Designing a minibinder against an HTH dtxR-type domain-containing protein from Bacillota

Target sequence: MIDNESGEDYLEAILRLSARQQDVHSVEVARELNVSKPAVTKAMRILTAKGYVNIIDNHIHLTESGVAYAEQIFEKHKVLTAFLVRLGVDKATAEADACRMEHLISRETYEAIKKFNVQA

Starting binder: SFFRRLLRMIRRALARGDVRRAQRLMAELMRELRPDGGDLSYDEVFAVVRAQRAVKRAAREARERRDQQ

Structure prediction before any mutation:
């Protein structure tokens, strides 16, 4: 069973591939994430059931809900990255650490960080 | 950058209803991005995907209007 972290990684990969090419196939997602093609097939079945992707002619397409969910993930990543950079962390390191943090912190902590980012 | 300029031009073409120009500009943007192209920020990736979807929607709607006449 795929957890939220794994599903978010697949949506991110699909989004990034979609930005560079017209059609996205499971083999390209497998390559991007360094996972097996059967793993991608299982993940796509789950994401389809959640309404985040459609498979049309063996091509993976994000739905409106899939794009909106991906936007929420990127917003959280962006807020955490900005916080770490403001603390003096190098941008590349801050981006990597934000990815690790976004699945682990409570809503309370996230909201506090968000509020901190807008203060002078 | 050429990338952000193309996105602005695509958005402008869509706002004017110029679907053919939006499609041409989108094709040019995709050529610039190439499969192993430069690093896009998260905001840039999202902007490209939104633009792609907007151009496809505009093209579909234009075809549907034509088919109903």
């Amino acid at each position: 069973m795929i957890d939220n972290e794994s599903g978010e990684d697949y949506l991110e990969a699909i989004l990034r591939l979609s930005a560079r090419q017209q059609d996205v196939h499971s083999v390209e997602v497998a390559r991007e994430l360094n996972v097996s093609k059967p793993a991608v097939t299982k993940a796509m079945r789950i994401l389809t059931a959640k309404g985040y992707v459609n498979i049309i002619d063996n091509h993976i397409h994000l739905t409106e809900s899939g794009v909106a969910y991906a936007e929420q993930i990127f917003e959280k990543h962006k807020v955490l990255t900005a916080f770490l950079v403001r603390l003096g962390v190098d941008k590349a390191t801050a981006e990597a650490d934000a990815c690790r943090m976004e699945h682990l912190i409570s809503r309370e902590t996230y909201e506090a960080i968000k509020k901190f980012n807008v203060q002078a | 950058s050429f990338f952000r300029r193309l996105l602005r031009m695509i958005r402008r073409a869509l706002a004017r209803g110029d679907v053919r120009r939006a499609q041409r500009l989108m094709a040019e943007l995709m050529r610039e991005l190439r499969p192993d192209g430069g690093d896009l920020s998260y905001d840039e990736v999202f902007a490209v995907v939104r633009a792609q979807r907007a151009v496809k929607r505009a093209a579909r709607e234009a075809r549907e209007r034509r088919d109903q006449q």

Nothing here is measured: every structure is computed, and every effect on binding is a prediction drawn from the modelled interface.

1. As a result of Y42F, F46Y and K56N, predicted affinity falls below that of the starting binder, our first reference. On binder helix 3, Y42 hydrogen-bonds to target E12 and rests against R16, F74 and H77, F46 meets target E71, and K56 grazes target Q22. Phenylalanine lacks the hydroxyl for that hydrogen bond, which may matter, but the variant cannot be placed reliably and no single mutation can be blamed.

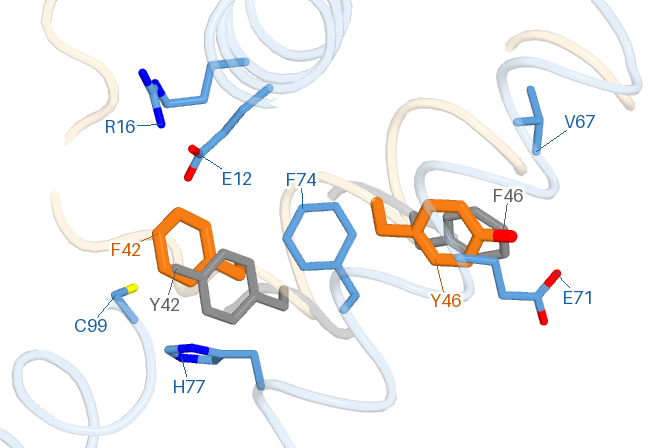
Y42F and F46Y near target E12, R16, E71 and F74, with old side chains in gray, new ones in orange and target residues in blue. Each close-up shows one of several predicted models, with close polar atoms joined by dashes; some don't hold up in repeat predictions, and the text doesn't count them.

2. As a variant of the reference, Y42Q with R50F and Q52N is predicted to be a weaker binder. Besides removing the ring at 42, it gives up R50's salt bridge to target E71 and shortens Q52, which hydrogen-bonds to the backbone of target S18. Any of these could hurt, and the new placement is too uncertain to say which.

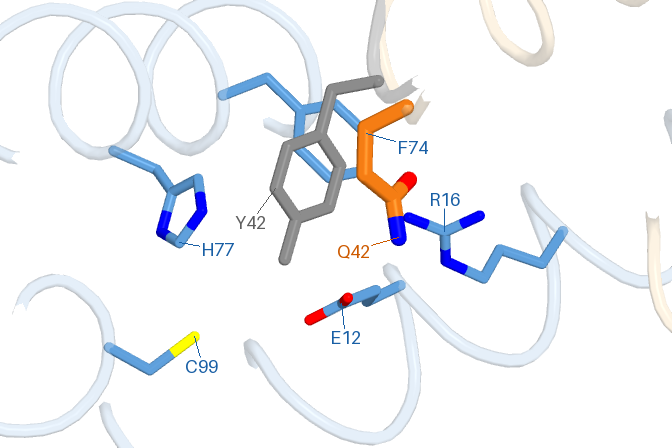
Y42Q beside target E12, R16, F74 and H77, with the variant laid onto the earlier design's pose.

3. The predicted effect of L33R, R34Q and L40D on binding is roughly neutral, so the reference stays. All three sit in the loop before binder helix 3. L33 only brushes target A19, R34 has no stable partner, and L40 bonds to target R16 through its backbone. Those side chains may contribute little, though this variant also lacks a dependable pose.

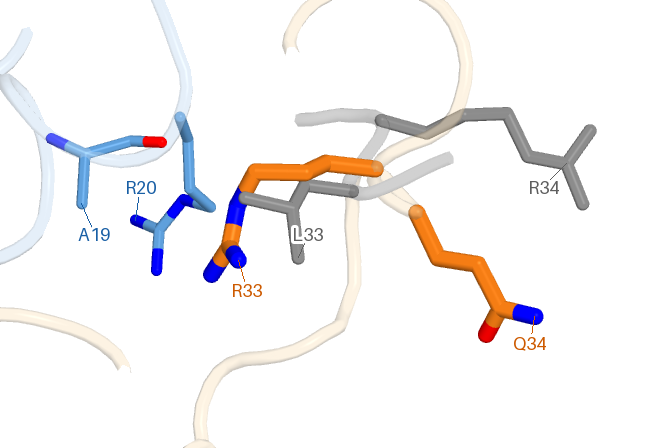
L33R and R34Q near target A19 and R20.

4. Owing to R34A, L40F and Y42D, the modelled complex weakens. Two loop side chains change, and a short acid replaces the tyrosine that spans target E12, R16, F74 and H77. With no trustworthy placement for the variant, the loss belongs to the set as a whole.

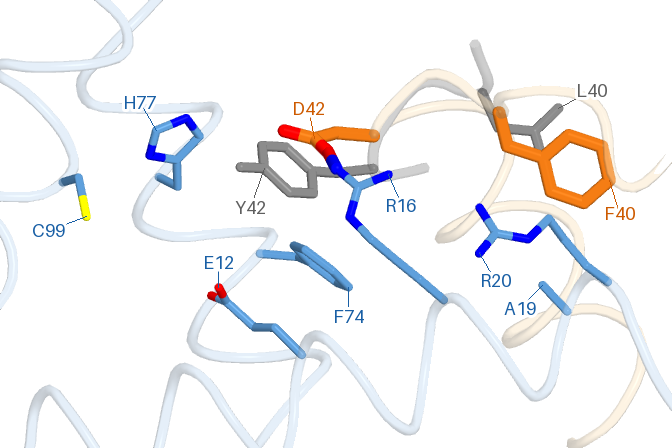
Y42D and L40F near target E12, R16, A19 and F74.

5. With R53A alone, predicted affinity rises, and this becomes the reference. R53, on helix 3, looks useful: it forms a salt bridge with target E64, hydrogen-bonds to the L62 backbone and lies against V67. Alanine simply nestles against target T63 and E64. Meanwhile, binder V49 gains target L62 and V67 and binder M30 gains Q22, although the L40 bond to target R16, the V45 contact with R16 and the D43 bridge to target K78 disappear. A small side chain probably lets the helix seat better, outweighing those losses.

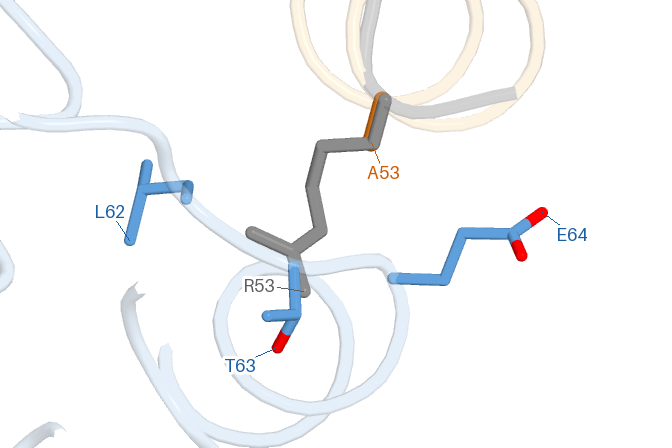
R53A beside target L62, T63 and E64, with the old binder laid onto the new pose.

6. The variant carrying R34Q, Y42D and V45Q is predicted to bind more strongly and takes over as the reference. D42 turns the tyrosine's hydrogen bond with target R16 into a salt bridge and still touches F74. Q45 trades valine's contact with target L15 for a hydrogen bond to R16, keeping A19, while Q34 has no regular partner. An acid and an amide are sensible company for an arginine. Y42D also appears in the unsuccessful trial 4, so its companions or the R53A background evidently matter.

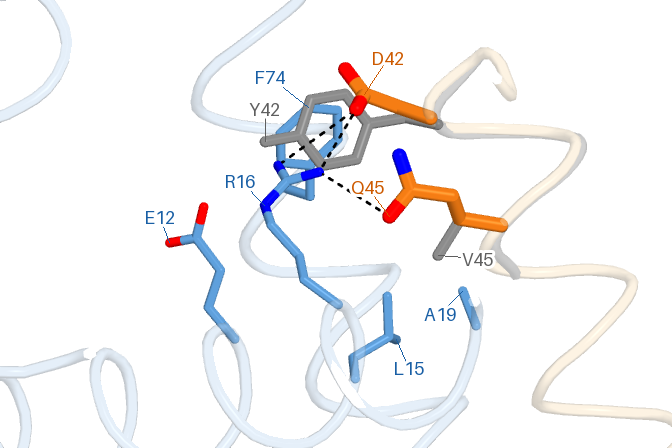
Y42D and V45Q around target L15, R16, A19 and F74.

7. The computed effect of M30Y, L33I and R60Q is an improvement, and all three are kept. On binder helix 2, Y30 retains methionine's contacts with target R20, Q21 and Q22 and adds a hydrogen bond to the S18 backbone. Binder Q52 loses its own bond to that backbone, V49 loses target L15, and K56 loses a bond to target H61. I33 only skims the target and Q60 makes no consistent contact here, so the tyrosine is the likeliest contributor, though it is not tested alone.

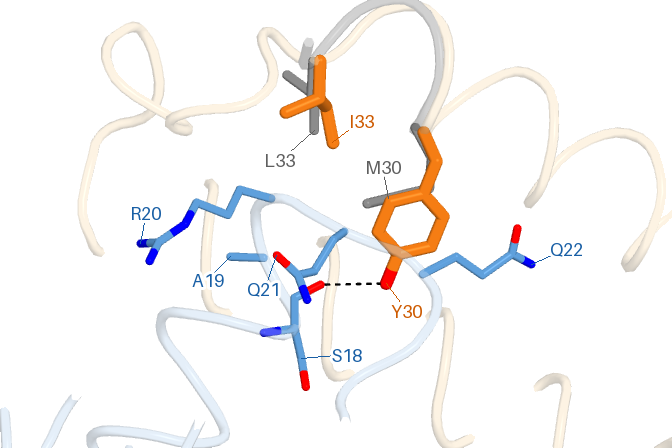
M30Y and L33I beside target S18, A19, R20, Q21 and Q22.

8. After D42N and R50M, the predicted complex holds about as well as before, and neither mutation is kept. The salt bridges to target R16 and E71 both go, as does the bond from Q45 to R16, and binder D43 ends up near the like-charged E71. In exchange, N42 touches target F74 and M50 lies along target E64 and V67. That packing may compensate, and it suggests that neither bridge is indispensable.

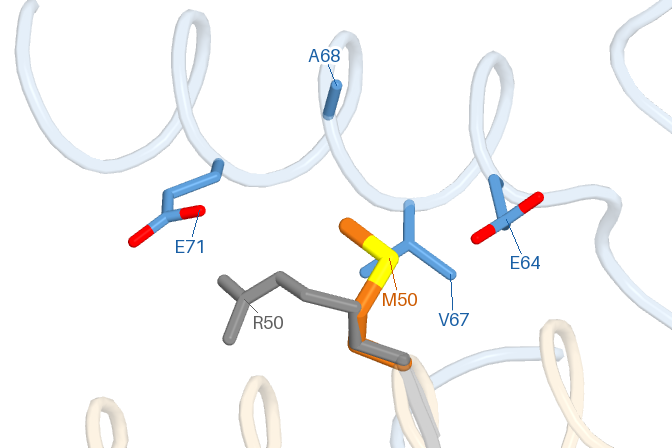
R50M among target E64, V67, A68 and E71.

9. As a result of F46V and K56V, predicted affinity increases, giving a new reference. Both are on helix 3. V46 keeps the ring's contacts with target L15, E71 and F74 while giving up A70, and V56 rests on target H61 as lysine did. Nearby, binder V49 regains target L15, R50 picks up V67 and D42 picks up F74. As in trial 5, trimming bulk seems to let the neighbors settle in, although the two valines cannot be credited separately.

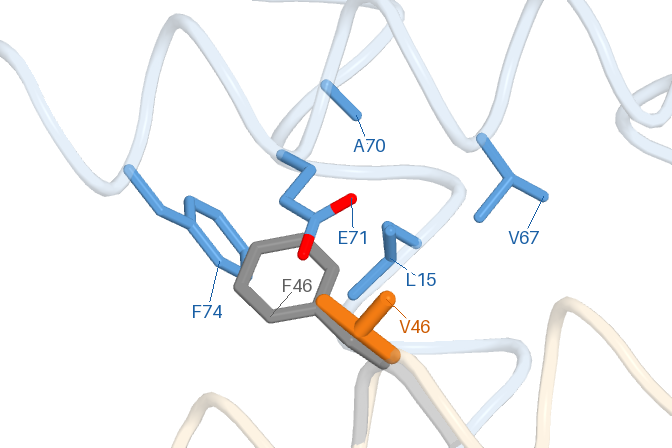
F46V among target L15, V67, A70, E71 and F74.

10. Combining L6M, D42H and Q52D gives a weaker predicted binder than the reference. Position 6, on helix 1, stays out of the interface. H42 touches target F74 but forms no bridge to R16, and binder V46 loses target L15 and F74. A new hydrogen bond from D52 to target H61 and a contact between binder V56 and target I56 do not make up the difference. Since N42 was tolerated in trial 8, the disturbed packing may matter more than the missing charge.

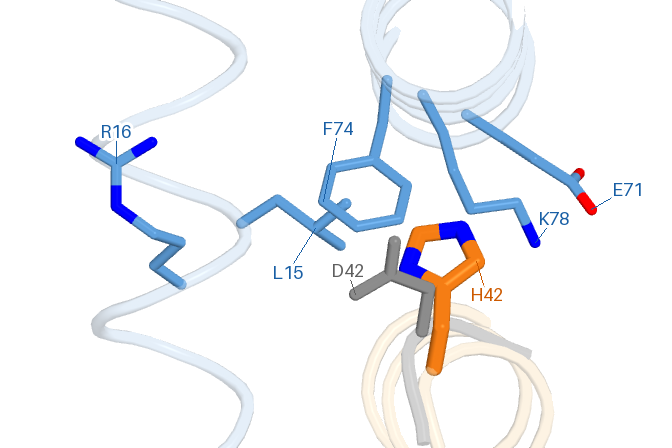
D42H near target L15, R16, E71, F74 and K78.

11. The effect of D42E and Q45L is a reduction in predicted binding. E42 keeps both the bridge to target R16 and the F74 contact. Q45 by now touches only target A19, and leucine adds R16 to that. The visible loss is farther along helix 3, where Q60, which in the current reference hydrogen-bonds to target N54 and leans on target I56, lets go of both. The longer acid or the leucine may shift the helix, but the local contacts do not explain the result.

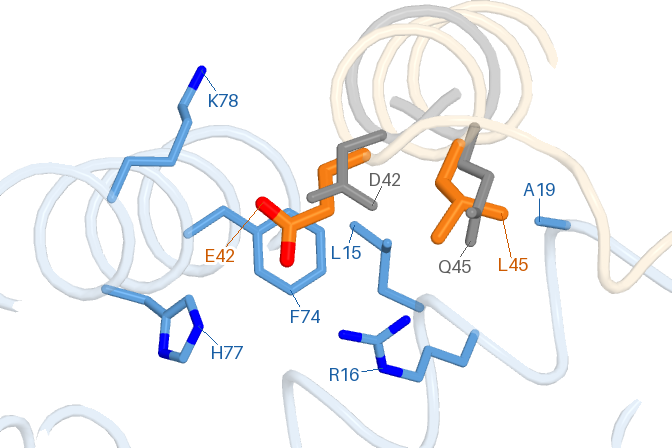
D42E and Q45L near target L15, R16, A19 and F74.

12. Owing to A53Y, A54E and Q60S, the modelled complex weakens sharply. Y53 touches target T63 and E64 as alanine does, but binder V49 loses target L62 and V67, the very contacts it gained with R53A. That again suggests crowding at 53. Binder E54 also puts a negative charge beside target E64, and S60 no longer reaches target N54 or I56. Small packing gains by binder I33 and V48 do not offset these three plausible liabilities.

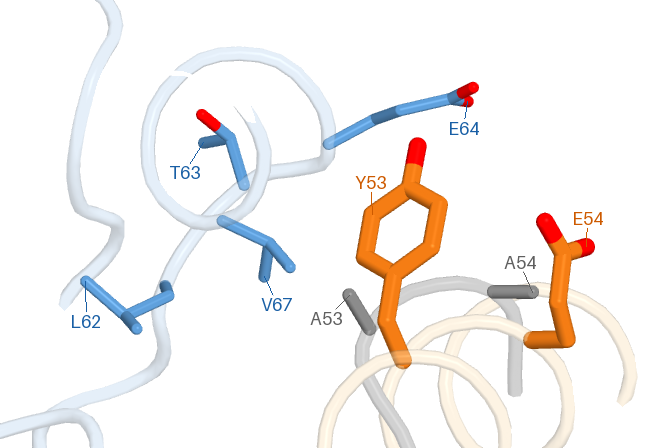
A53Y and A54E beside target L62, T63, E64 and V67.

13. With A27S, predicted affinity is essentially neither gained nor lost, and the reference stands. On helix 2, alanine just reaches target Q22, and serine's hydroxyl makes a hydrogen bond to it. Binder Q60 loses its bond to target N54, however. The two may cancel, or an edge hydrogen bond may be worth little when water can serve as well.

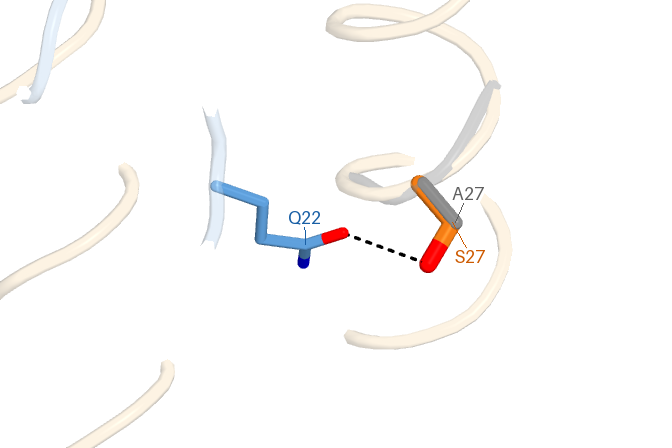
A27S beside target Q22.

14. The variant with Y30F and Q45R is expected to bind more weakly than the reference. F30 still covers target R20, Q21 and Q22, but without a hydroxyl it cannot bond to the S18 backbone. R45 keeps target A19 while bringing a positive charge into the neighborhood of target R16. Binder D42 loses its bridge to R16, V46 loses target F74 and V49 loses L62. Either mutation could be responsible.

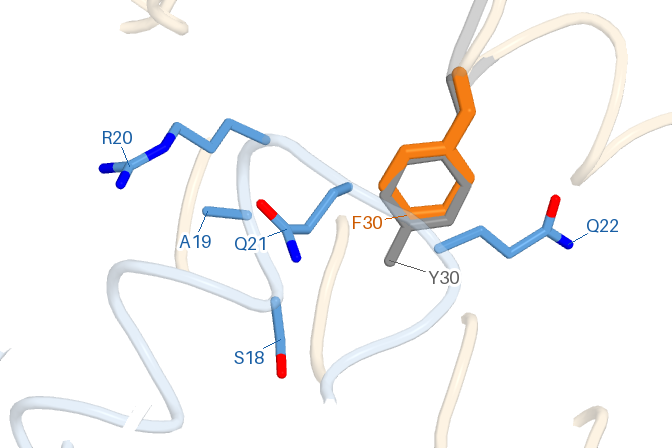
Y30F beside target S18, A19, R20, Q21 and Q22.

15. The predicted effect of A27S together with Q52M is a large reduction in binding. The binder adopts a different pose: position 52, which lightly touches target Q22 and H61 as glutamine, sits against L15, R16 and A19 as methionine, and S27 merely grazes target R20. Because A27S alone is neutral, Q52M is the likely cause. Its greasy side chain may favor a patch that the reference covers with V46 and V49.

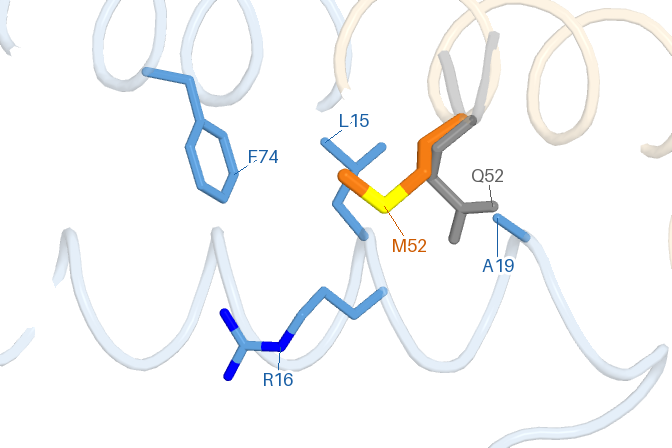
Q52M near target L15, R16, A19 and F74, with the old binder laid onto the new pose.

16. Following Y30G and Q45V, the computed complex is far weaker. Glycine gives up the bond to target S18 and the packing against R20 and Q21, leaving a faint touch on Q22, and it may also destabilize helix 2. V45 reaches target L15 and A19, but binder V46 loses L15. Binder Q52 recovers its bond to the S18 backbone without rescuing the design. Losing the tyrosine is probably the larger cost.

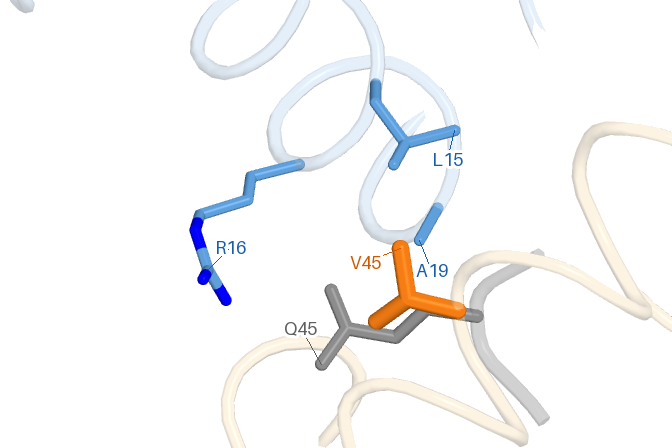
Q45V near target L15, R16 and A19.

The best design is the reference from trial 9, with a confidently modelled interface and far better predicted binding than the start. It carries M30Y, L33I, R34Q, Y42D, V45Q, F46V, R53A, K56V and R60Q.

Final binder: SFFRRLLRMIRRALARGDVRRAQRLMAELYREIQPDGGDLSDDEQVAVVRAQAAVVRAAQEARERRDQQ

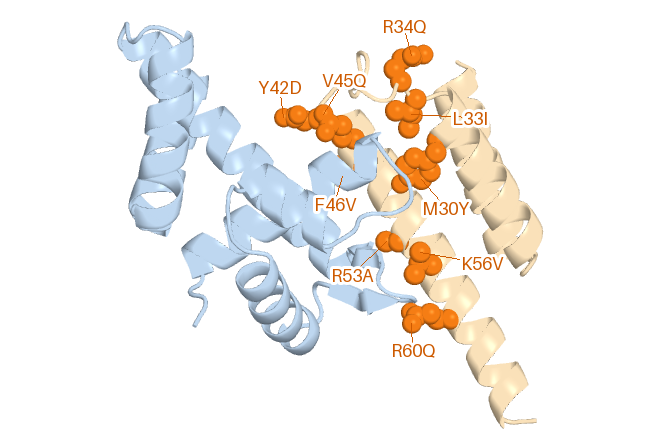
The final complex, with the target in pale blue, the binder in pale orange and the side chains that differ from the start as orange spheres.

For this target, the predictions favor a helix 3 with compact side chains at its center: V46 against target L15, E71 and F74, V49 against L15, S18, A19, L62 and V67, alanine at 53 against T63 and E64, and V56 on H61. The evidence is cleanest for a small residue at 53, where R53A was tested alone. From helix 2, they favor tyrosine at 30, with its ring along target R20 to Q22 and a hydrogen bond to the S18 backbone.

Polar residues line the edges. Binder D42 pairs with target R16, R50 with E71 and R57 with E64, while Q45 covers A19 and Q60 reaches target N54 and I56. The bridges from 42 and 50 appear replaceable, at least as a pair.

The predictions argue against bulk at 53, methionine at 52 and stripping the ring or hydroxyl from 30. An acid at 54 and arginine at 45, each near a like charge on the target, are also suspect. Apart from R53, these warnings come from combined mutations, so treat them as inferences.